A nanobody against a bacterial glutaredoxin

The target, a glutaredoxin from Gammaproteobacteria: MFRVYGKSNCPYCVKAVSLLQGDSIEYEYYDISGNKELIDNFKSQGFTTVPQIWFNDEHIGGYDDLVKFIDK

The starting nanobody: QVQLVESGGGLVQAGGSLRLSCAASGSIRRILIMGWYRQAPGKERELVAAIFGRRFPEYADSVKGRFTISRDNAKNTVYLQMNSLKPEDTAVYYCNFDILIRLGGELYVHDYWGKGTPVTVSS

Predicted complex (target, then binder):
């Protein structure tokens, strides 16, 4: 299960979820806009950009990392 | 190196149709997104249509129902069928692909732009 964390007005977030949808890959999307606690938690882990993507418990990274992950 | 080449632009009467093509050549592992953008004089470049992955099309509201985007994966080519053209559709049309390439055993994601193909819709 892919989980995509993104924000409003985020072109790479749109690319990521649209690519998953276009290839019929199941995902969940979480909009973190206005969620200061979650944003601060991401920053404390070094995740300073969106999208941030997981497959199950594995952190994939951003859009470029997702593309490489699904190419396997 | 990857190169994109557009074709099919030109002059057409309002209500007419054009079909744009954009073919990618070069060292390509996978094309992820195929898109068409347009720019009229004095305006910002805007998205017209895109295909994400194999079959998820998205359209600007101004072209829905009139334009159809499609892809031919065997030819690394995207098409834009433009019907019921209006003078407001006059612009230079650019293709833009997100492409996964392999260089020296490493994978890279890059976006590429065509040089543009002018479309003029006369009254």
């Amino acid at each position: 299960m892919f989980r995509v964390y993104g924000k409003s007005n985020c072109p790479y977030c749109v690319k990521a979820v649209s690519l998953l949808q276009g290839d019929s890959i199941e995902y969940e999307y979480y909009d973190i806009s206005g969620n200061k606690e979650l944003i601060d938690n991401f920053k404390s882990q070094g995740f300073t950009t969106v999208p941030q993507i997981w497959f199950n418990d594995e952190h994939i990274g951003g859009y470029d990392d997702l593309v490489k992950f699904i190419d396997k | 190196q990857v190169q994109l080449v557009e074709s099919g632009g030109g002059l057409v009467q309002a209500g007419g149709s054009l079909r744009l093509s954009c073919a990618a050549s070069g060292s390509i592992r996978r094309i992820l997104i195929m898109g068409w953008y347009r720019q009229a004089p004095g305006k910002e470049r805007e998205l017209v249509a895109a295909i994400f992955g194999r079959r998820f099309p998205e359209y600007a509201d101004s072209v829905k129902g009139r334009f159809t985007i499609s892809r031919d994966n065997a030819k690394n080519t995207v098409y834009l069928q433009m019907n019921s053209l209006k003078p407001e559709d006059t612009a230079v049309y650019y293709c833009n692909f997100d492409i996964l390439i392999r260089l020296g055993g490493e994978l890279y994601v890059h976006d590429y732009w065509g040089k543009g193909t002018p479309v003029t819709v006369s009254s």

The site lay on the target's helices and took in K15, S18, L19, Q21, G22, D23, Y63, D64, V67, K68, I70 and D71, a mix of hydrophobic, polar and charged residues. Residues are numbered sequentially along each chain, without an antibody numbering scheme, and every swap was made in the nanobody. All structures and binding effects described here were computed, not measured. The starting design could not be placed on the target with confidence and served as the first running best.

The first step was L107Q in CDR3, where the leucine had no reliable contacts to assign. The variant ranked lower. Its placement was uncertain too, so no contact explained the difference.

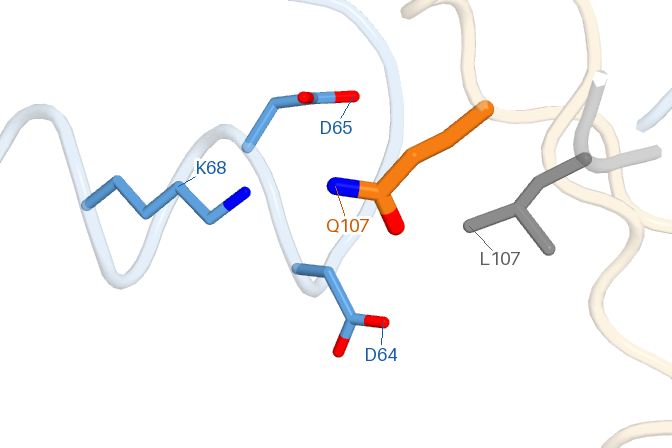
L107Q near the target's D64, D65 and K68, with the old binder laid onto the new pose, the old side chain gray, the new one orange and target residues blue. These views use one predicted model apiece and draw its polar contacts as dashes; a bond that most other predictions lack is treated as absent in the text.

Next came L32V + R55S, in CDR1 and CDR2, again at positions without established partners. Predicted binding was far stronger, and this became the running best. A defined pose emerged, with V32 against the target's L19 and V67, and S55 hydrogen bonded to the backbone of the target's G22, partly through its own backbone. Smaller side chains may have let the loops approach the helices, though neither swap was tested alone.

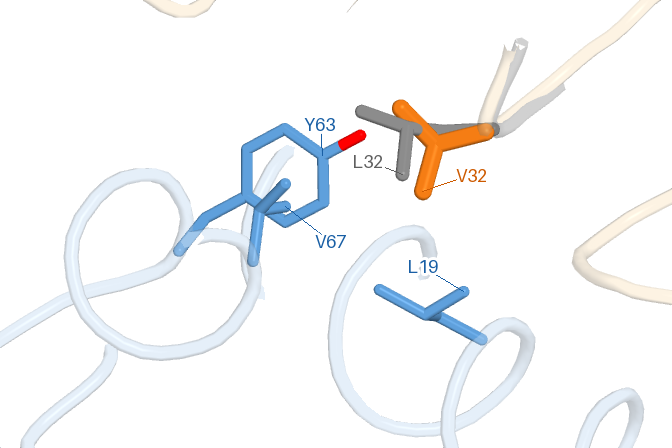
L32V with the target's L19, Y63 and V67.

I33V + L100I altered the CDR1 isoleucine resting on the target's K15 and the CDR3 leucine lying against its V67 and D71. The pair ranked far lower, and the pose became unreliable. Shortening one side chain while moving the branch point of the other may have spoiled a close fit.

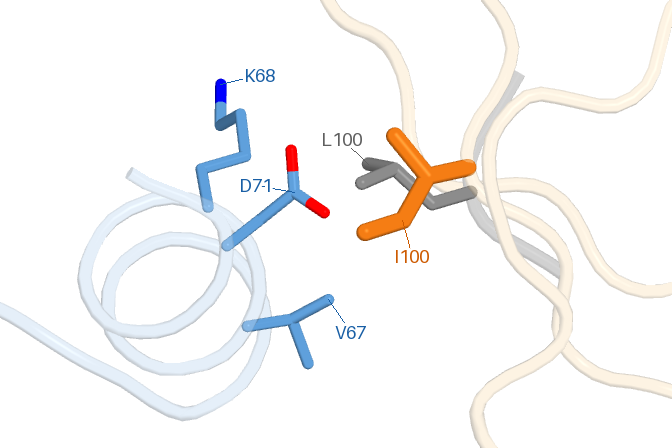
L100I with the target's V67, K68 and D71.

R29N + R30A replaced two CDR1 arginines, both salt bridged to the target's D71, with R29 also lying against it. The variant was predicted to bind more weakly. N29 found no lasting partner and A30 only grazed D71, probably because short, neutral residues lacked the reach and charge to pair with the carboxylate.

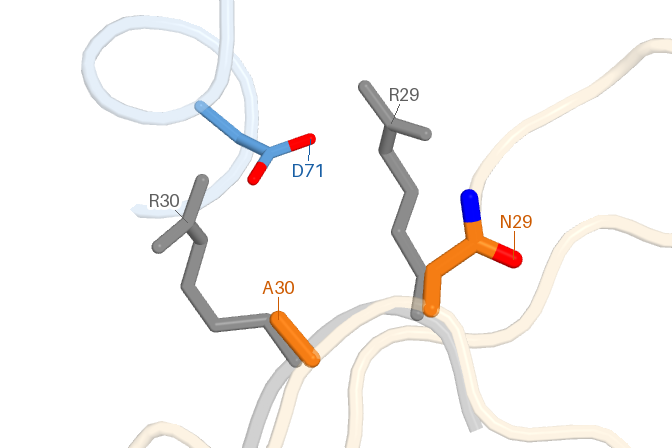
R29N + R30A with the target's D71.

L107I changed a leucine that now lay along the target's K68 and shared a backbone hydrogen bond with it. It scored far below the running best, with no dependable placement. Isoleucine is just as large, but it branches next to the backbone, which may have disturbed the loop.

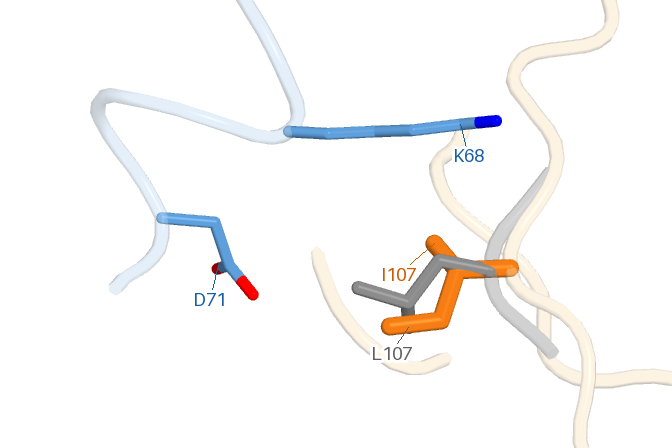
L107I with the target's K68 and D71.

G53A + R54Y fell in CDR2, where G53 brushed the target's L19, G22 and D23, and R54 made backbone hydrogen bonds with G22 and D23. Predicted binding was much weaker, and the pose was no longer secure. So close an approach may have left no room for an added methyl group or a rigid ring.

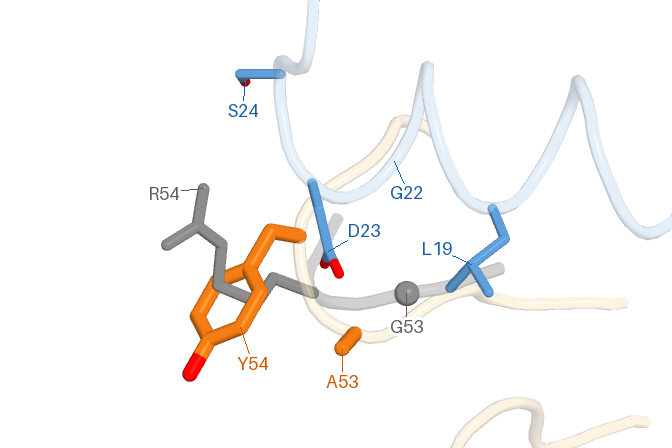
G53A + R54Y near the target's L19, G22, D23 and S24, with the variant laid onto the earlier design's pose.

V32L + L107Y enlarged the valine touching the target's L19 and V67 and the leucine beside its K68. This step ranked lower. L32 kept the same partners, but Y107 only skimmed K68 and lacked the hydrogen bond, while the nanobody's F56 lost touch with the target's G22. The loss at K68 was a plausible cause, although the bulkier L32 could also have shifted the fit.

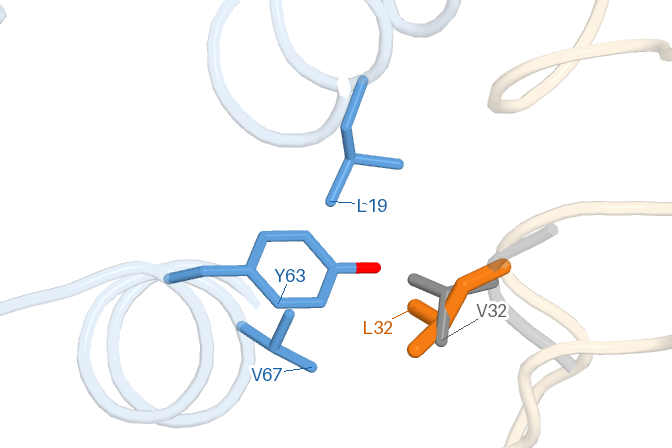
V32L with the target's L19, Y63 and V67.

F52H + F56G replaced two CDR2 phenylalanines, both resting on the target's S18, with F56 also covering Q21 and G22. The design scored far below the running best and could not be placed reliably. A smaller, polar ring and a missing side chain probably left too little cover over this helix.

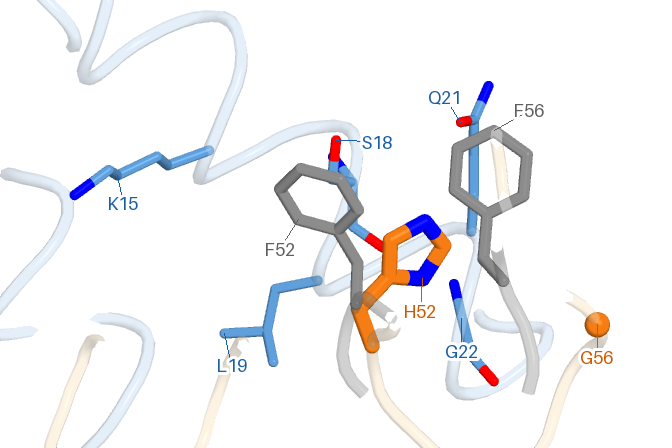
F52H + F56G with the target's K15, S18, L19, Q21 and G22.

F52Y added a hydroxyl to one of the rings on the target's S18. It was predicted to bind more tightly and was carried forward. Y52 held S18 and also reached the target's K15, while the nanobody's F56 lost its contact with G22. Tyrosine may have suited this polar neighborhood by keeping the flat ring and adding a polar tip.

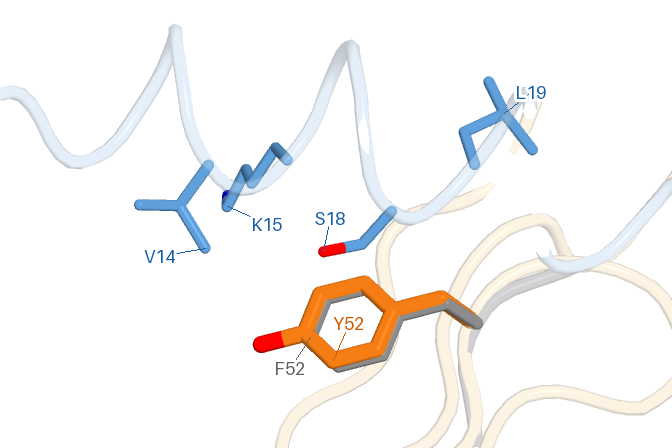
F52Y with the target's V14, K15, S18 and L19.

L100I was then tried alone, at the leucine against the target's V67 and D71. It ranked lower. I100 kept both partners, which suggested a subtler preference for leucine's shape. The drop was milder than with I33V + L100I, hinting that I33V had done harm too, although the running best had changed in between.

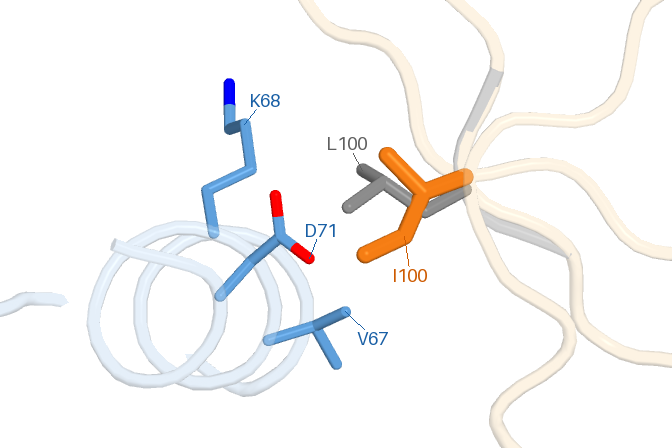
L100I with the target's V67, K68 and D71.

F56Q put a flexible amide in place of the ring lying over the target's S18 and Q21. Predicted binding was far weaker, and the placement became uncertain. Even against polar residues, a broad, rigid face seemed to matter more than the ability to form hydrogen bonds.

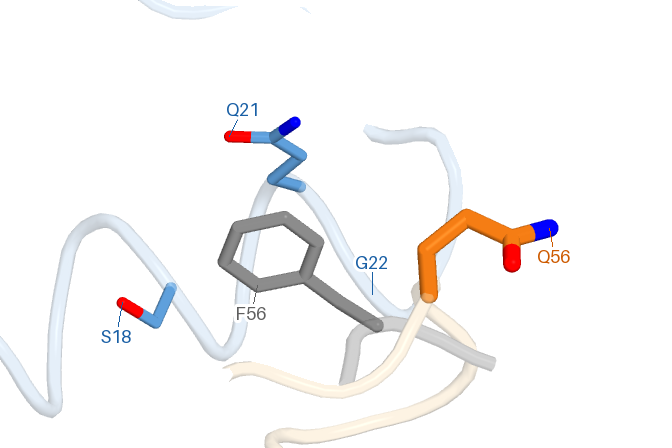
F56Q near the target's S18, Q21 and G22, with the variant laid onto the earlier design's pose.

F56Y + L103I changed that same ring on the target's S18 and Q21, along with a CDR3 leucine that had no persistent contact. The pair scored above the running best and replaced it. Y56 kept both partners, and I103 stayed clear of the target. The hydroxyl may have suited the polar surroundings, but no new contact showed this, and the gain could not be assigned to either swap.

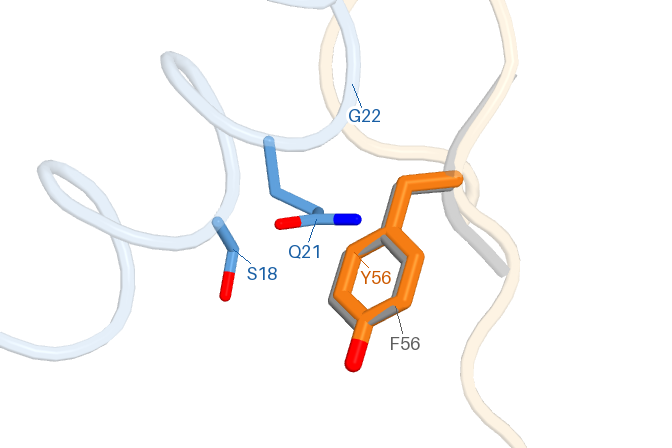
F56Y with the target's S18, Q21 and G22.

Y52L + Y56T replaced both tyrosines, the first then touching the target's S18 and the second S18 and Q21. The variant ranked far lower and had no trustworthy pose. Branched side chains apparently could not stand in for the pair of flat rings.

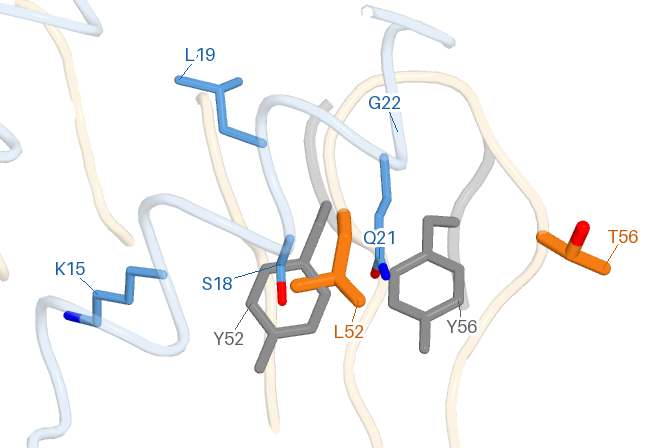
Y52L + Y56T with the target's K15, S18, L19, Q21 and G22.

P57I changed a CDR2 proline that made no regular contact with the target. Predicted binding was stronger, and the swap was kept. I57 made no regular contact either, so the interface offered no explanation. Removing proline's backbone constraint may have helped the neighboring Y56 settle.

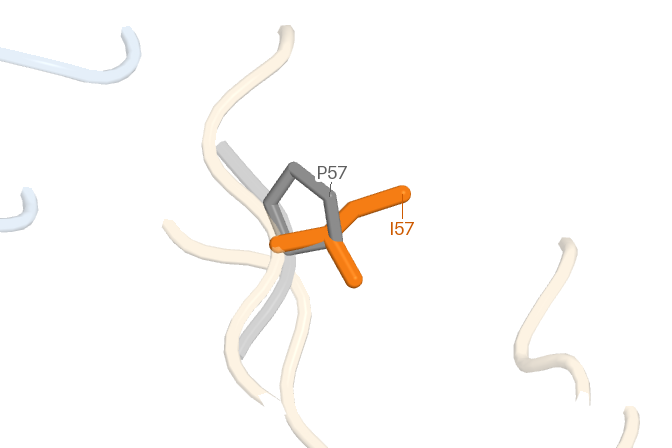
P57I, with no target residue close enough to be drawn.

Y52F + E106Q took the hydroxyl off the ring on the target's S18 and neutralized a CDR3 glutamate with no stable partner. The design ranked about level with the running best, which stayed in place. F52 still touched S18, and Q106 remained unengaged. The hydroxyl seemed to matter little by this stage, unless the two swaps offset each other.

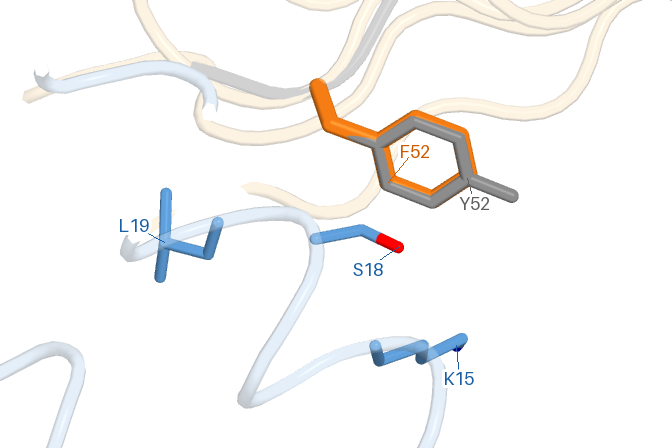
Y52F with the target's K15, S18 and L19.

R29K + Y52S changed the arginine paired with the target's D71 and the tyrosine on its S18. The variant was predicted to bind much more weakly. K29 preserved both the salt bridge and the packing, and S52 still touched S18, so the partners alone did not explain the fall. Losing the ring's area was the likelier cause, in keeping with the other variants at position 52, but the lysine may have contributed.

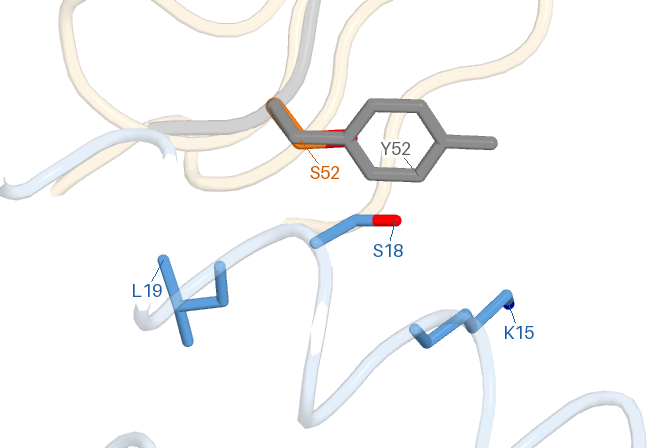
Y52S with the target's K15, S18 and L19.

R54L + D98P replaced the arginine that made backbone hydrogen bonds with the target's G22 and D23, and a CDR3 aspartate that formed a salt bridge with its K15 and a hydrogen bond with its Y63. It scored far below the running best, and the pose became doubtful. Proline could supply neither of the aspartate's interactions and may have bent the loop, while leucine's share remained unknown.

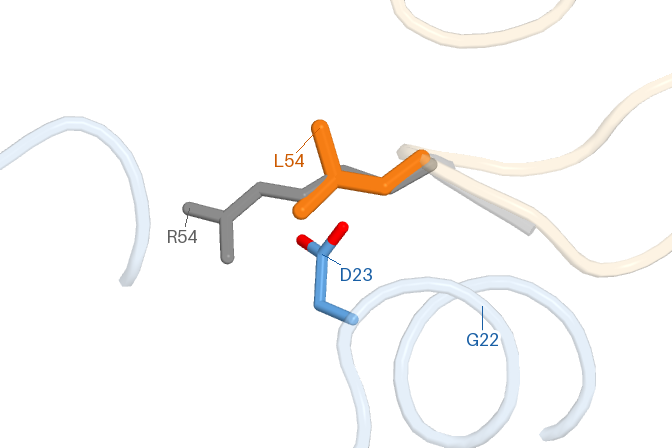
R54L with the target's G22 and D23.

R30N changed an arginine whose salt bridge now ran to the target's D23. The variant ranked lower. N30 lost that bridge and only brushed the target's D71, and the nanobody's R29 stopped lying against D71. As with the earlier alanine, a short, neutral side chain seemed a poor match for these acidic residues.

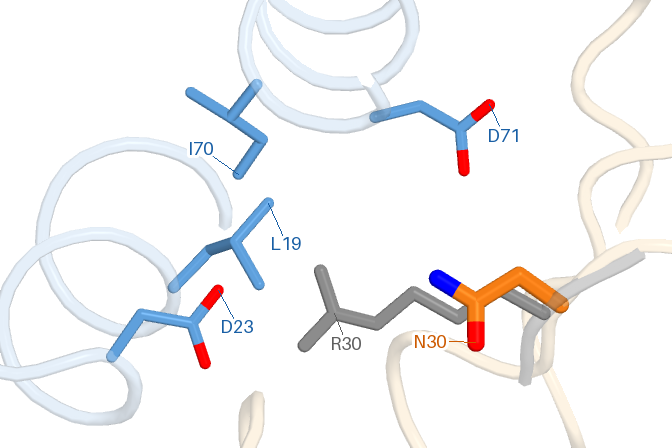
R30N with the target's L19, D23, I70 and D71.

The best design overall carried L32V + F52Y + R55S + F56Y + P57I + L103I. It ranked far higher than the start and had a confidently predicted interface.

Its sequence: QVQLVESGGGLVQAGGSLRLSCAASGSIRRIVIMGWYRQAPGKERELVAAIYGRSYIEYADSVKGRFTISRDNAKNTVYLQMNSLKPEDTAVYYCNFDILIRIGGELYVHDYWGKGTPVTVSS

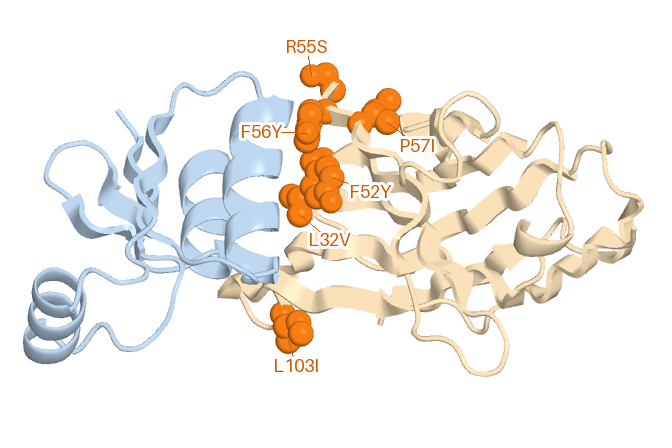
The whole final complex, with the target pale blue, the binder pale orange and the side chains that differ from the start as orange spheres.

The predictions favored a binder that covered the target's S18 and Q21 with large aromatic rings, tyrosine or phenylalanine at position 52 and tyrosine at 56. Between them, G53, R54 and a small S55 brought CDR2 close to the target's G22 and D23, where backbone hydrogen bonds formed. The target's charges were best met with opposite ones: the nanobody's R29 for D71, R30 for D23, and D98 for K15, with a further hydrogen bond to Y63.

Aliphatic side chains carried the rest. The nanobody's V32, L100 and the untested V109 gathered around the target's V67, while I33 lay on its K15 and L107 along its K68. Isoleucine was preferred to proline at 57, outside the contact surface. The predictions argued against small or nonaromatic residues at 52 and 56, short neutral ones in place of the CDR1 arginines, and isoleucine for leucine at 100 or 107. Changes at 33, 53, 54 and 98 also looked risky, though these were tried only in pairs.